# Tuning a minibinder against immunodominant staphylococcal antigen B

The starting design was a 65-residue, three-helix minibinder, modelled against immunodominant staphylococcal antigen B from Staphylococcaceae. Nothing was measured in the lab: every structure and every effect was a computed prediction.

Target sequence: MNMHKLVKVLASAGIAATVVTSAHVASGDDGMNTVEAAESKNSNYKYQGDTGYGDGNFLLNDALIKTLEEDGDLAFNGHAIEASETDYEKRAKKKSEFVEEHDQKFTLRGGTATKVVFPIQEETLSIDEVTEAYGDDYEVKKDKDDKYETYVYKLGDQKDEAEKNVIAFKVENDFVTQGTIGYSSSY

Starting design: SSALEEAIRRVLAMLTYPELRELQDEVRDYLEEAEENGNEVDEEEYELAWMIYRLLREQMEAYEQ

The binder sat on two surfaces. Its L4, I8, V11, L23 and I52 met a hydrophobic stretch near the target's N-terminus, including target L6, V9, L10 and I15. Helices 2 and 3 also lay against the target's strands, where L31, W50 and Y53 gathered around target F98, bordered by polar contacts from R28, E32 and E35.

Each variant was made from the running best and compared with it. Residues belong to the binder unless identified as the target's.

## 1. Y30F

Y30F was predicted to leave affinity about the same. On helix 2, Y30 had rested against target M3; phenylalanine kept that contact and also reached target M1. The tyrosine hydroxyl therefore seemed dispensable. The starting design remained the running best.

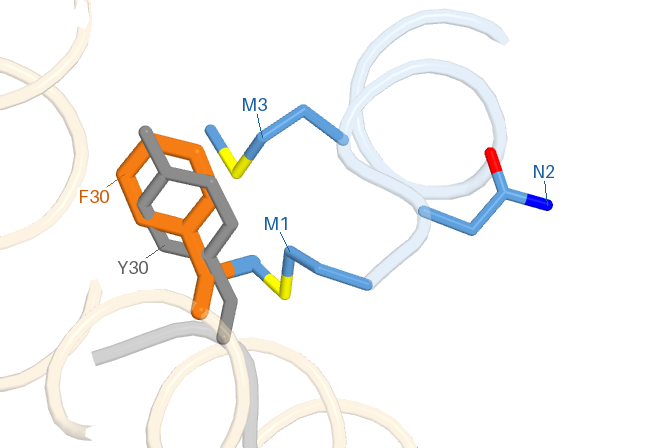
Y30F beside target M1, N2 and M3, with the old side chain gray, the new one orange and target residues blue. Each close-up shows one of several predicted models, with close polar atoms joined by dashes; a bond that most other predictions lack is treated as absent in the text.

## 2. L31Y/E36A/E45Q

L31Y/E36A/E45Q was expected to be a far weaker binder and was dropped. Beforehand, L31 had lain against target F98, E36 had grazed target Y88, S185 and S186, and E45 had met target M3. The variant could not be placed reliably, so its contacts were unknown. A bulkier tyrosine may have crowded target F98, but no single change could be blamed.

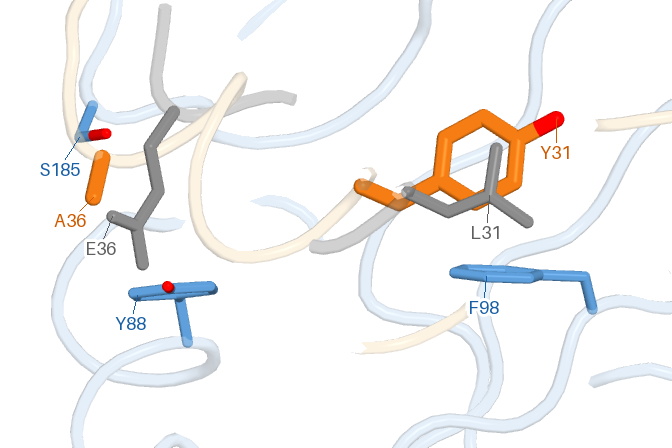
L31Y and E36A with target Y88, F98 and S185.

## 3. I8L/E22D/E36Y

Predicted affinity hardly moved with I8L/E22D/E36Y, which was not kept. On helix 1, L8 retained target L10 but lost target I15. On helix 2, the shorter D22 gave up a salt bridge to target K5, while Y36 leaned on target S185 and hydrogen-bonded to it through its own backbone. E32 also lost its bond to the backbone of target S96. Gains and losses may have cancelled.

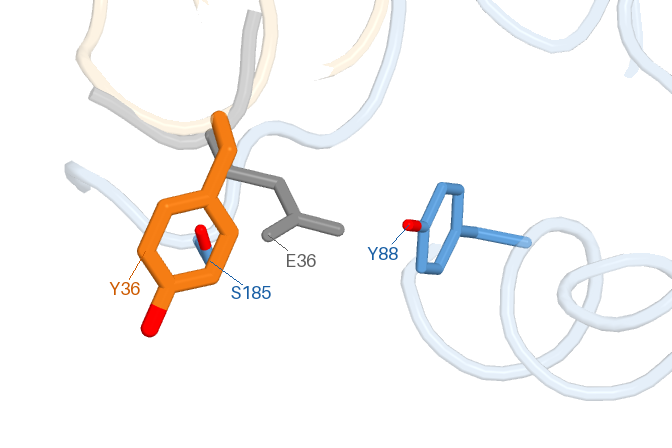
E36Y beside target Y88 and S185.

## 4. Q24R/Y30F

Q24R/Y30F was predicted neither to stabilize nor to destabilize the complex. Position 24, on helix 2, had no consistent partner as either residue, and F30 touched target N2 as well as target M3. The binder shifted, bringing Y53 against target E97 while parting A7 from target I15 and R28 from target F98. Neither change was retained.

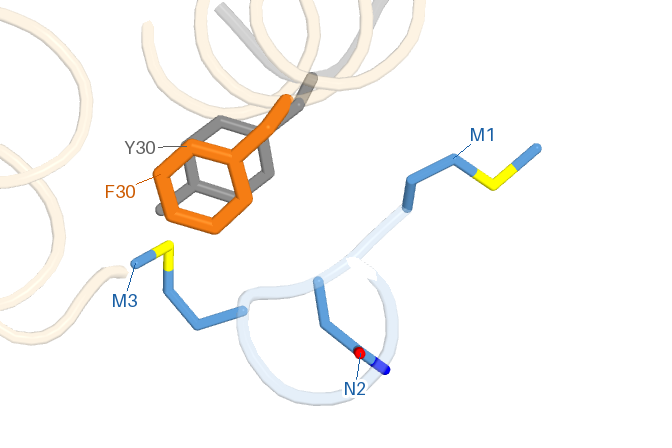
Y30F with target M1, N2 and M3.

## 5. E32M/W50L/I52V

E32M/W50L/I52V was predicted to destabilize the complex severely and was discarded. E32 had hydrogen-bonded to target S96. On helix 3, W50 had covered target F98, V99 and K105, and I52 had met target L6 and L10. No dependable arrangement emerged afterwards. Methionine cannot reproduce a carboxylate's hydrogen bonds, and the other two changes removed hydrophobic bulk, so both surfaces may have suffered.

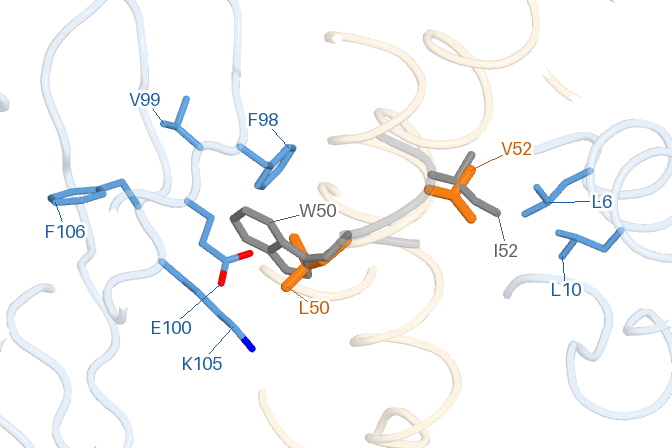
W50L and I52V among target L6, L10, F98, V99 and K105.

## 6. E26R/R28M

E26R/R28M was expected to reduce affinity sharply, so the starting design stayed. On helix 2, E26 had touched target K5. R28, despite the nearby positive charge of target K95, had formed a salt bridge with target E97 and a hydrogen bond to the backbone of target S96. The variant's placement was uncertain. Losing arginine's polar contacts, or putting a positive charge near target K5, could each have hurt.

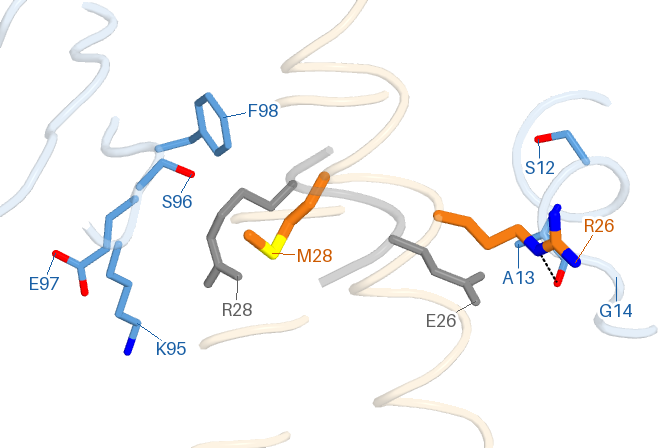
R28M and E26R with target A13, K95, S96, E97 and F98.

## 7. W50F/R54V

W50F/R54V was expected to be a stronger binder and became the running best. On helix 3, F50 kept tryptophan's contacts with target F98, V99 and K105. R54 had only skimmed target E100, and V54 lightly met both that residue and target F98. Nearby, Y53 settled against target E97, and R57 formed a salt bridge with it. Smaller side chains may have let the helix seat better, although neither change was tested alone.

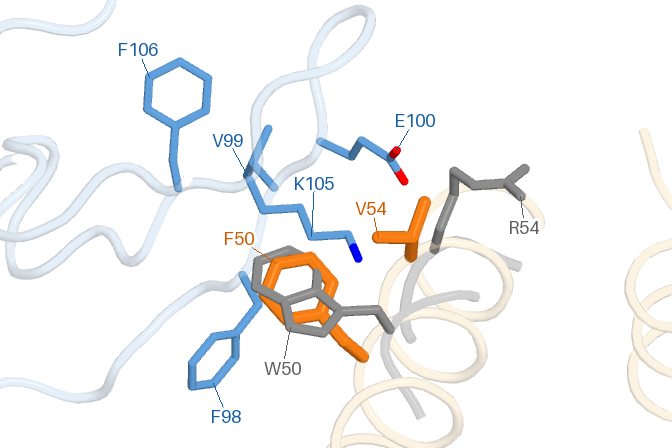
W50F and R54V beside target F98, V99, E100 and K105.

## 8. V27I

With V27I, expected affinity stayed level. In the running best, V27 on helix 2 no longer had a consistent partner, and isoleucine's extra carbon reached target L6. Elsewhere, N39 gained a hydrogen bond to target Y148, while R57 lost its salt bridge to target E97. The change was not carried forward.

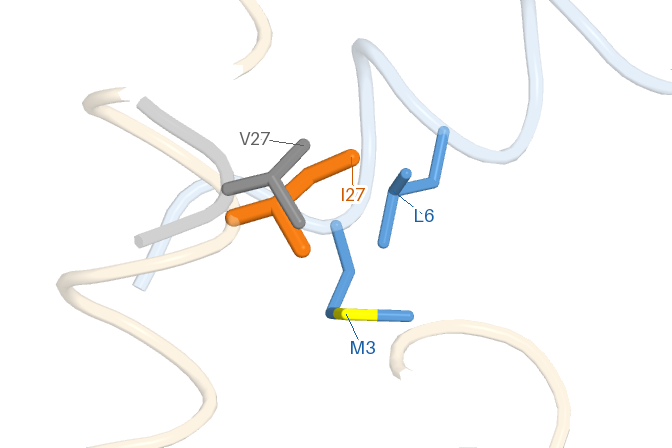
V27I near target M3 and L6.

## 9. I8E/E43Q

I8E/E43Q was predicted to destabilize the complex and was set aside. The binder adopted a different pose. E8 touched target I15, whereas I8 had lacked a lasting contact in the running best. On helix 3, position 43 exchanged its salt bridge to target K170 for hydrogen bonds to target S96 and contact with target F98. These new partners probably reflected the relocation, which either change could have caused.

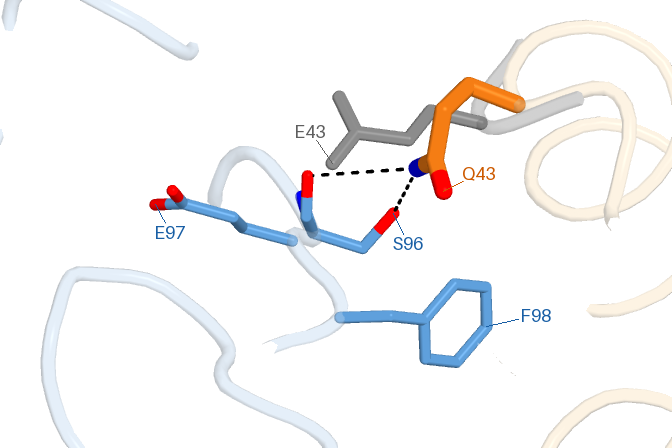
E43Q with target S96, E97 and F98, the old binder overlaid on the new pose.

## 10. A7Q

A7Q made no appreciable difference to predicted affinity and was not adopted. On helix 1, alanine had just brushed target I15, and the longer, polar glutamine found no regular partner. E40 gained contact with target K144. The salt bridge from R57 to target E97 again vanished without a net penalty, suggesting that it was not essential.

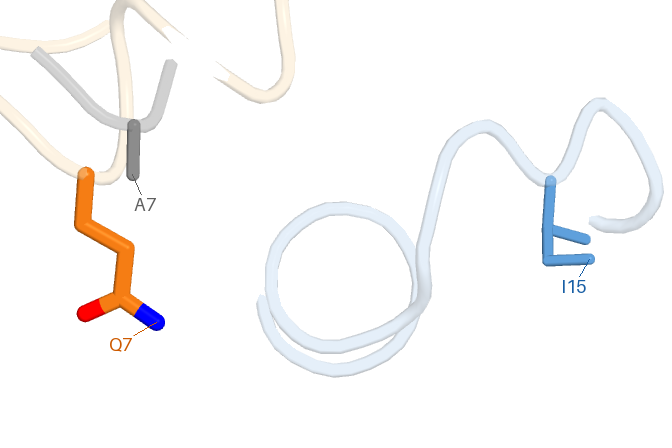
A7Q near target I15.

## 11. L23I/Y30F/F50L

L23I/Y30F/F50L was expected to be a much weaker binder and was rejected. L23 had contacted target L6, Y30 had grazed target H4, and F50 had covered target F98, V99 and K105. The new complex was too uncertain to interpret. Y30F had been tolerated before, which cast suspicion on the other changes. Leucine at position 50 had now appeared in two large setbacks, hinting that an aromatic ring mattered there.

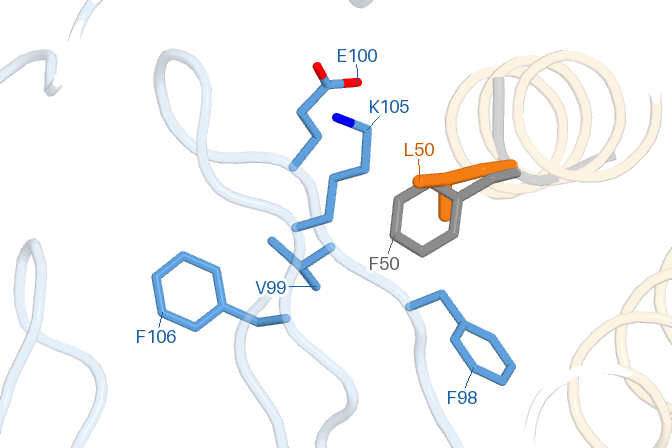
F50L among target F98, V99, E100 and K105.

## 12. Y30F/L56A

For Y30F/L56A, the complex was predicted to be about as stable as the running best, which stayed in place. Position 30 traded a glancing contact with target H4 for packing against target M3. Position 56, on helix 3, had no steady partner before or after. R28, Y53 and R57 all lost polar links to target E97, and the contacts did not explain why this cost so little.

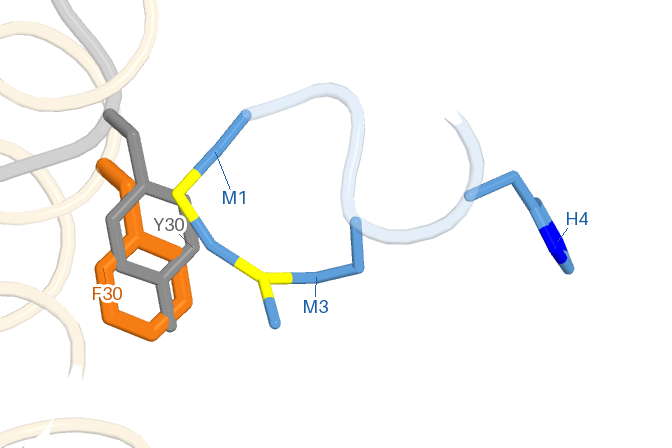
Y30F beside target M1, M3 and H4.

## 13. A49L/I52L/Y53S

A49L/I52L/Y53S, all on helix 3, was expected to reduce affinity greatly and was dropped. L49 newly reached target L6, and position 52 switched to it from target L10. S53 still touched target F98 but lost tyrosine's hydrogen bond and packing with target E97. Elsewhere, E22 gained a salt bridge to target K5 while R28 lost one to target E97. Removing the aromatic ring, or reshaping the neighbouring hydrophobic surface, may have outweighed the gains.

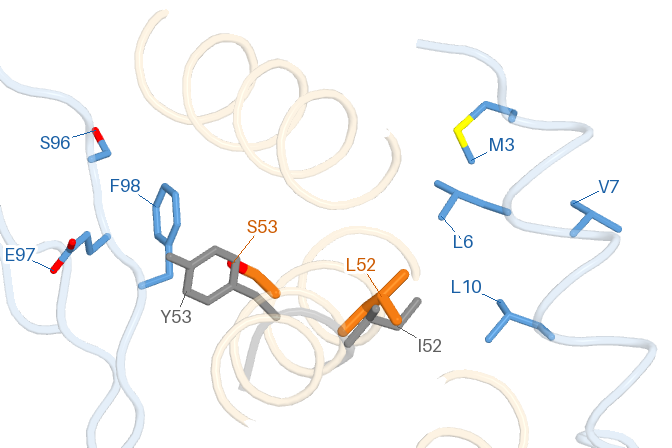
Y53S and I52L with target L6, L10, E97 and F98.

## 14. G38P/D42T/E43N

G38P/D42T/E43N was predicted to stabilize the complex greatly and became the running best. In the loop before helix 3, G38 had only brushed target S186, whereas the backbone of P38 hydrogen-bonded to target K170. T42 lightly met target Y148 and K170, where D42 had lacked a partner. N43 replaced the salt bridge to target K170 with hydrogen bonds to target K170, T177 and Q178.

The binder also shifted: E32 paired with target R109 and E35 met target K115, while E47 lost its salt bridge to target K105. Proline restricts backbone motion, and asparagine both donates and accepts hydrogen bonds, so a firmer loop with a richer polar network was a plausible explanation. The credit belonged to the changes jointly.

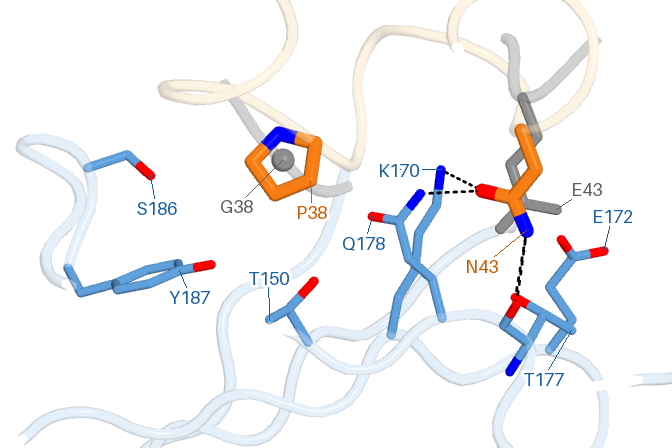
E43N and G38P with target K170, T177, Q178 and S186, the old binder overlaid on the new pose.

## 15. E35N

E35N was expected to enhance affinity and was carried forward. Near the end of helix 2, N35 preserved glutamate's contacts with target T107 and K115, and its backbone gained a hydrogen bond to target S184. E36 swapped a backbone bond to target S184 for one to target S186, P38 settled against target S184, and N43 against target Q178. E32 lost its salt bridge to target R109. This single change earned the credit, perhaps because a shorter, neutral side chain let the backbones fit more closely.

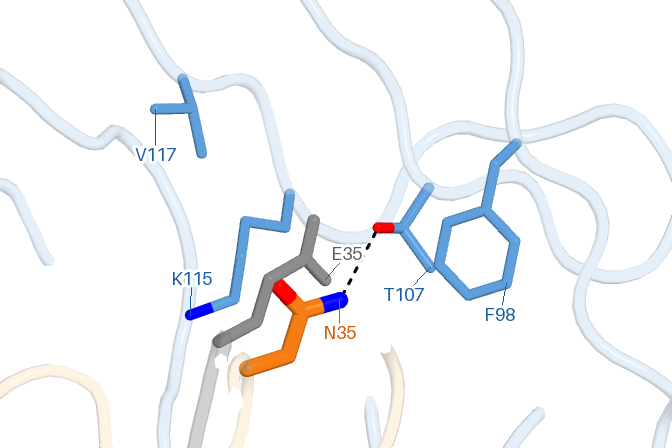
E35N among target F98, T107, K115 and V117.

## 16. E45Q/Y53L

E45Q/Y53L was expected to be a weaker binder and was not kept. On helix 3, Q45 lost glutamate's contact with target M3. L53 stayed against target F98 but could not hydrogen-bond to target E97, which also lost its salt bridge with R28. Similar losses had been tolerated in variant 12, so the missing ring or E45Q may have mattered more.

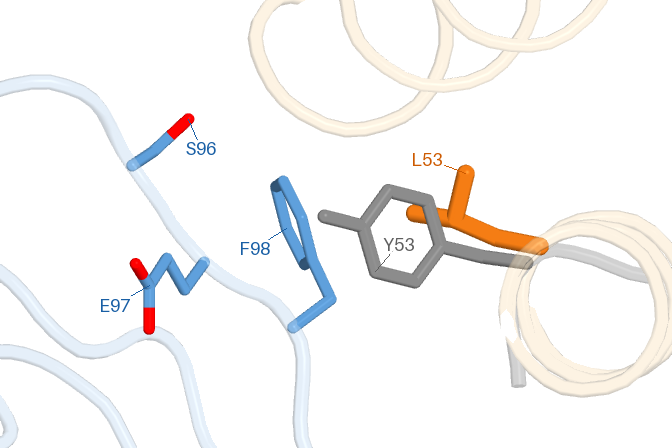
Y53L beside target S96, E97 and F98.

## What this target wants from a binder

The best design overall was variant 15, carrying E35N/G38P/D42T/E43N/W50F/R54V. It was expected to be a far stronger binder than the start, and its interface was confidently modelled.

Final design: SSALEEAIRRVLAMLTYPELRELQDEVRDYLEEANENPNEVTNEEYELAFMIYVLLREQMEAYEQ

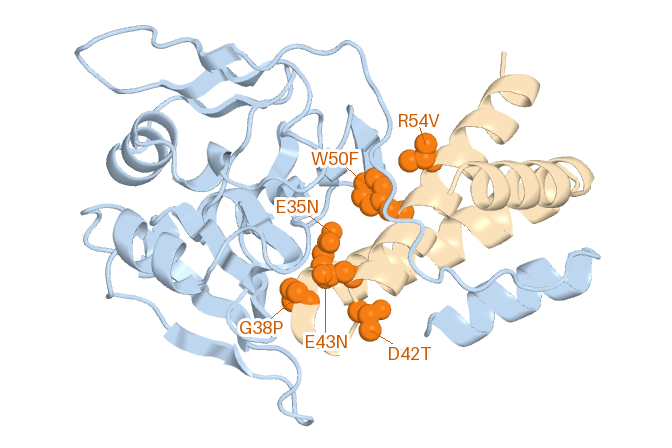
The final complex, with the target pale blue, the binder pale orange and side chains that differ from the start as orange spheres.

The predictions favored a hydrophobic centre around target F98, built from L31, F50 and Y53. Every variant that removed an aromatic ring at position 50 or 53 fared worse, although each carried other changes. Beside this centre, the favored designs kept R28 and E32, whose charged side chains reached target S96 and E97.

Toward the binder's loop, the predictions favored short, neutral amides: N35 against target T107 and K115, and N43, introduced with P38 and T42, against target K170, T177 and Q178. The target's N-terminal stretch was met mainly by hydrophobic side chains, including L4, V11, L23 and L48, but conservative swaps at positions 27 and 30 brought no predicted gain.

On this evidence, the changes to avoid were leucine at position 50, serine or leucine at 53, and combinations that enlarged L31 or replaced R28 or E32 with methionine.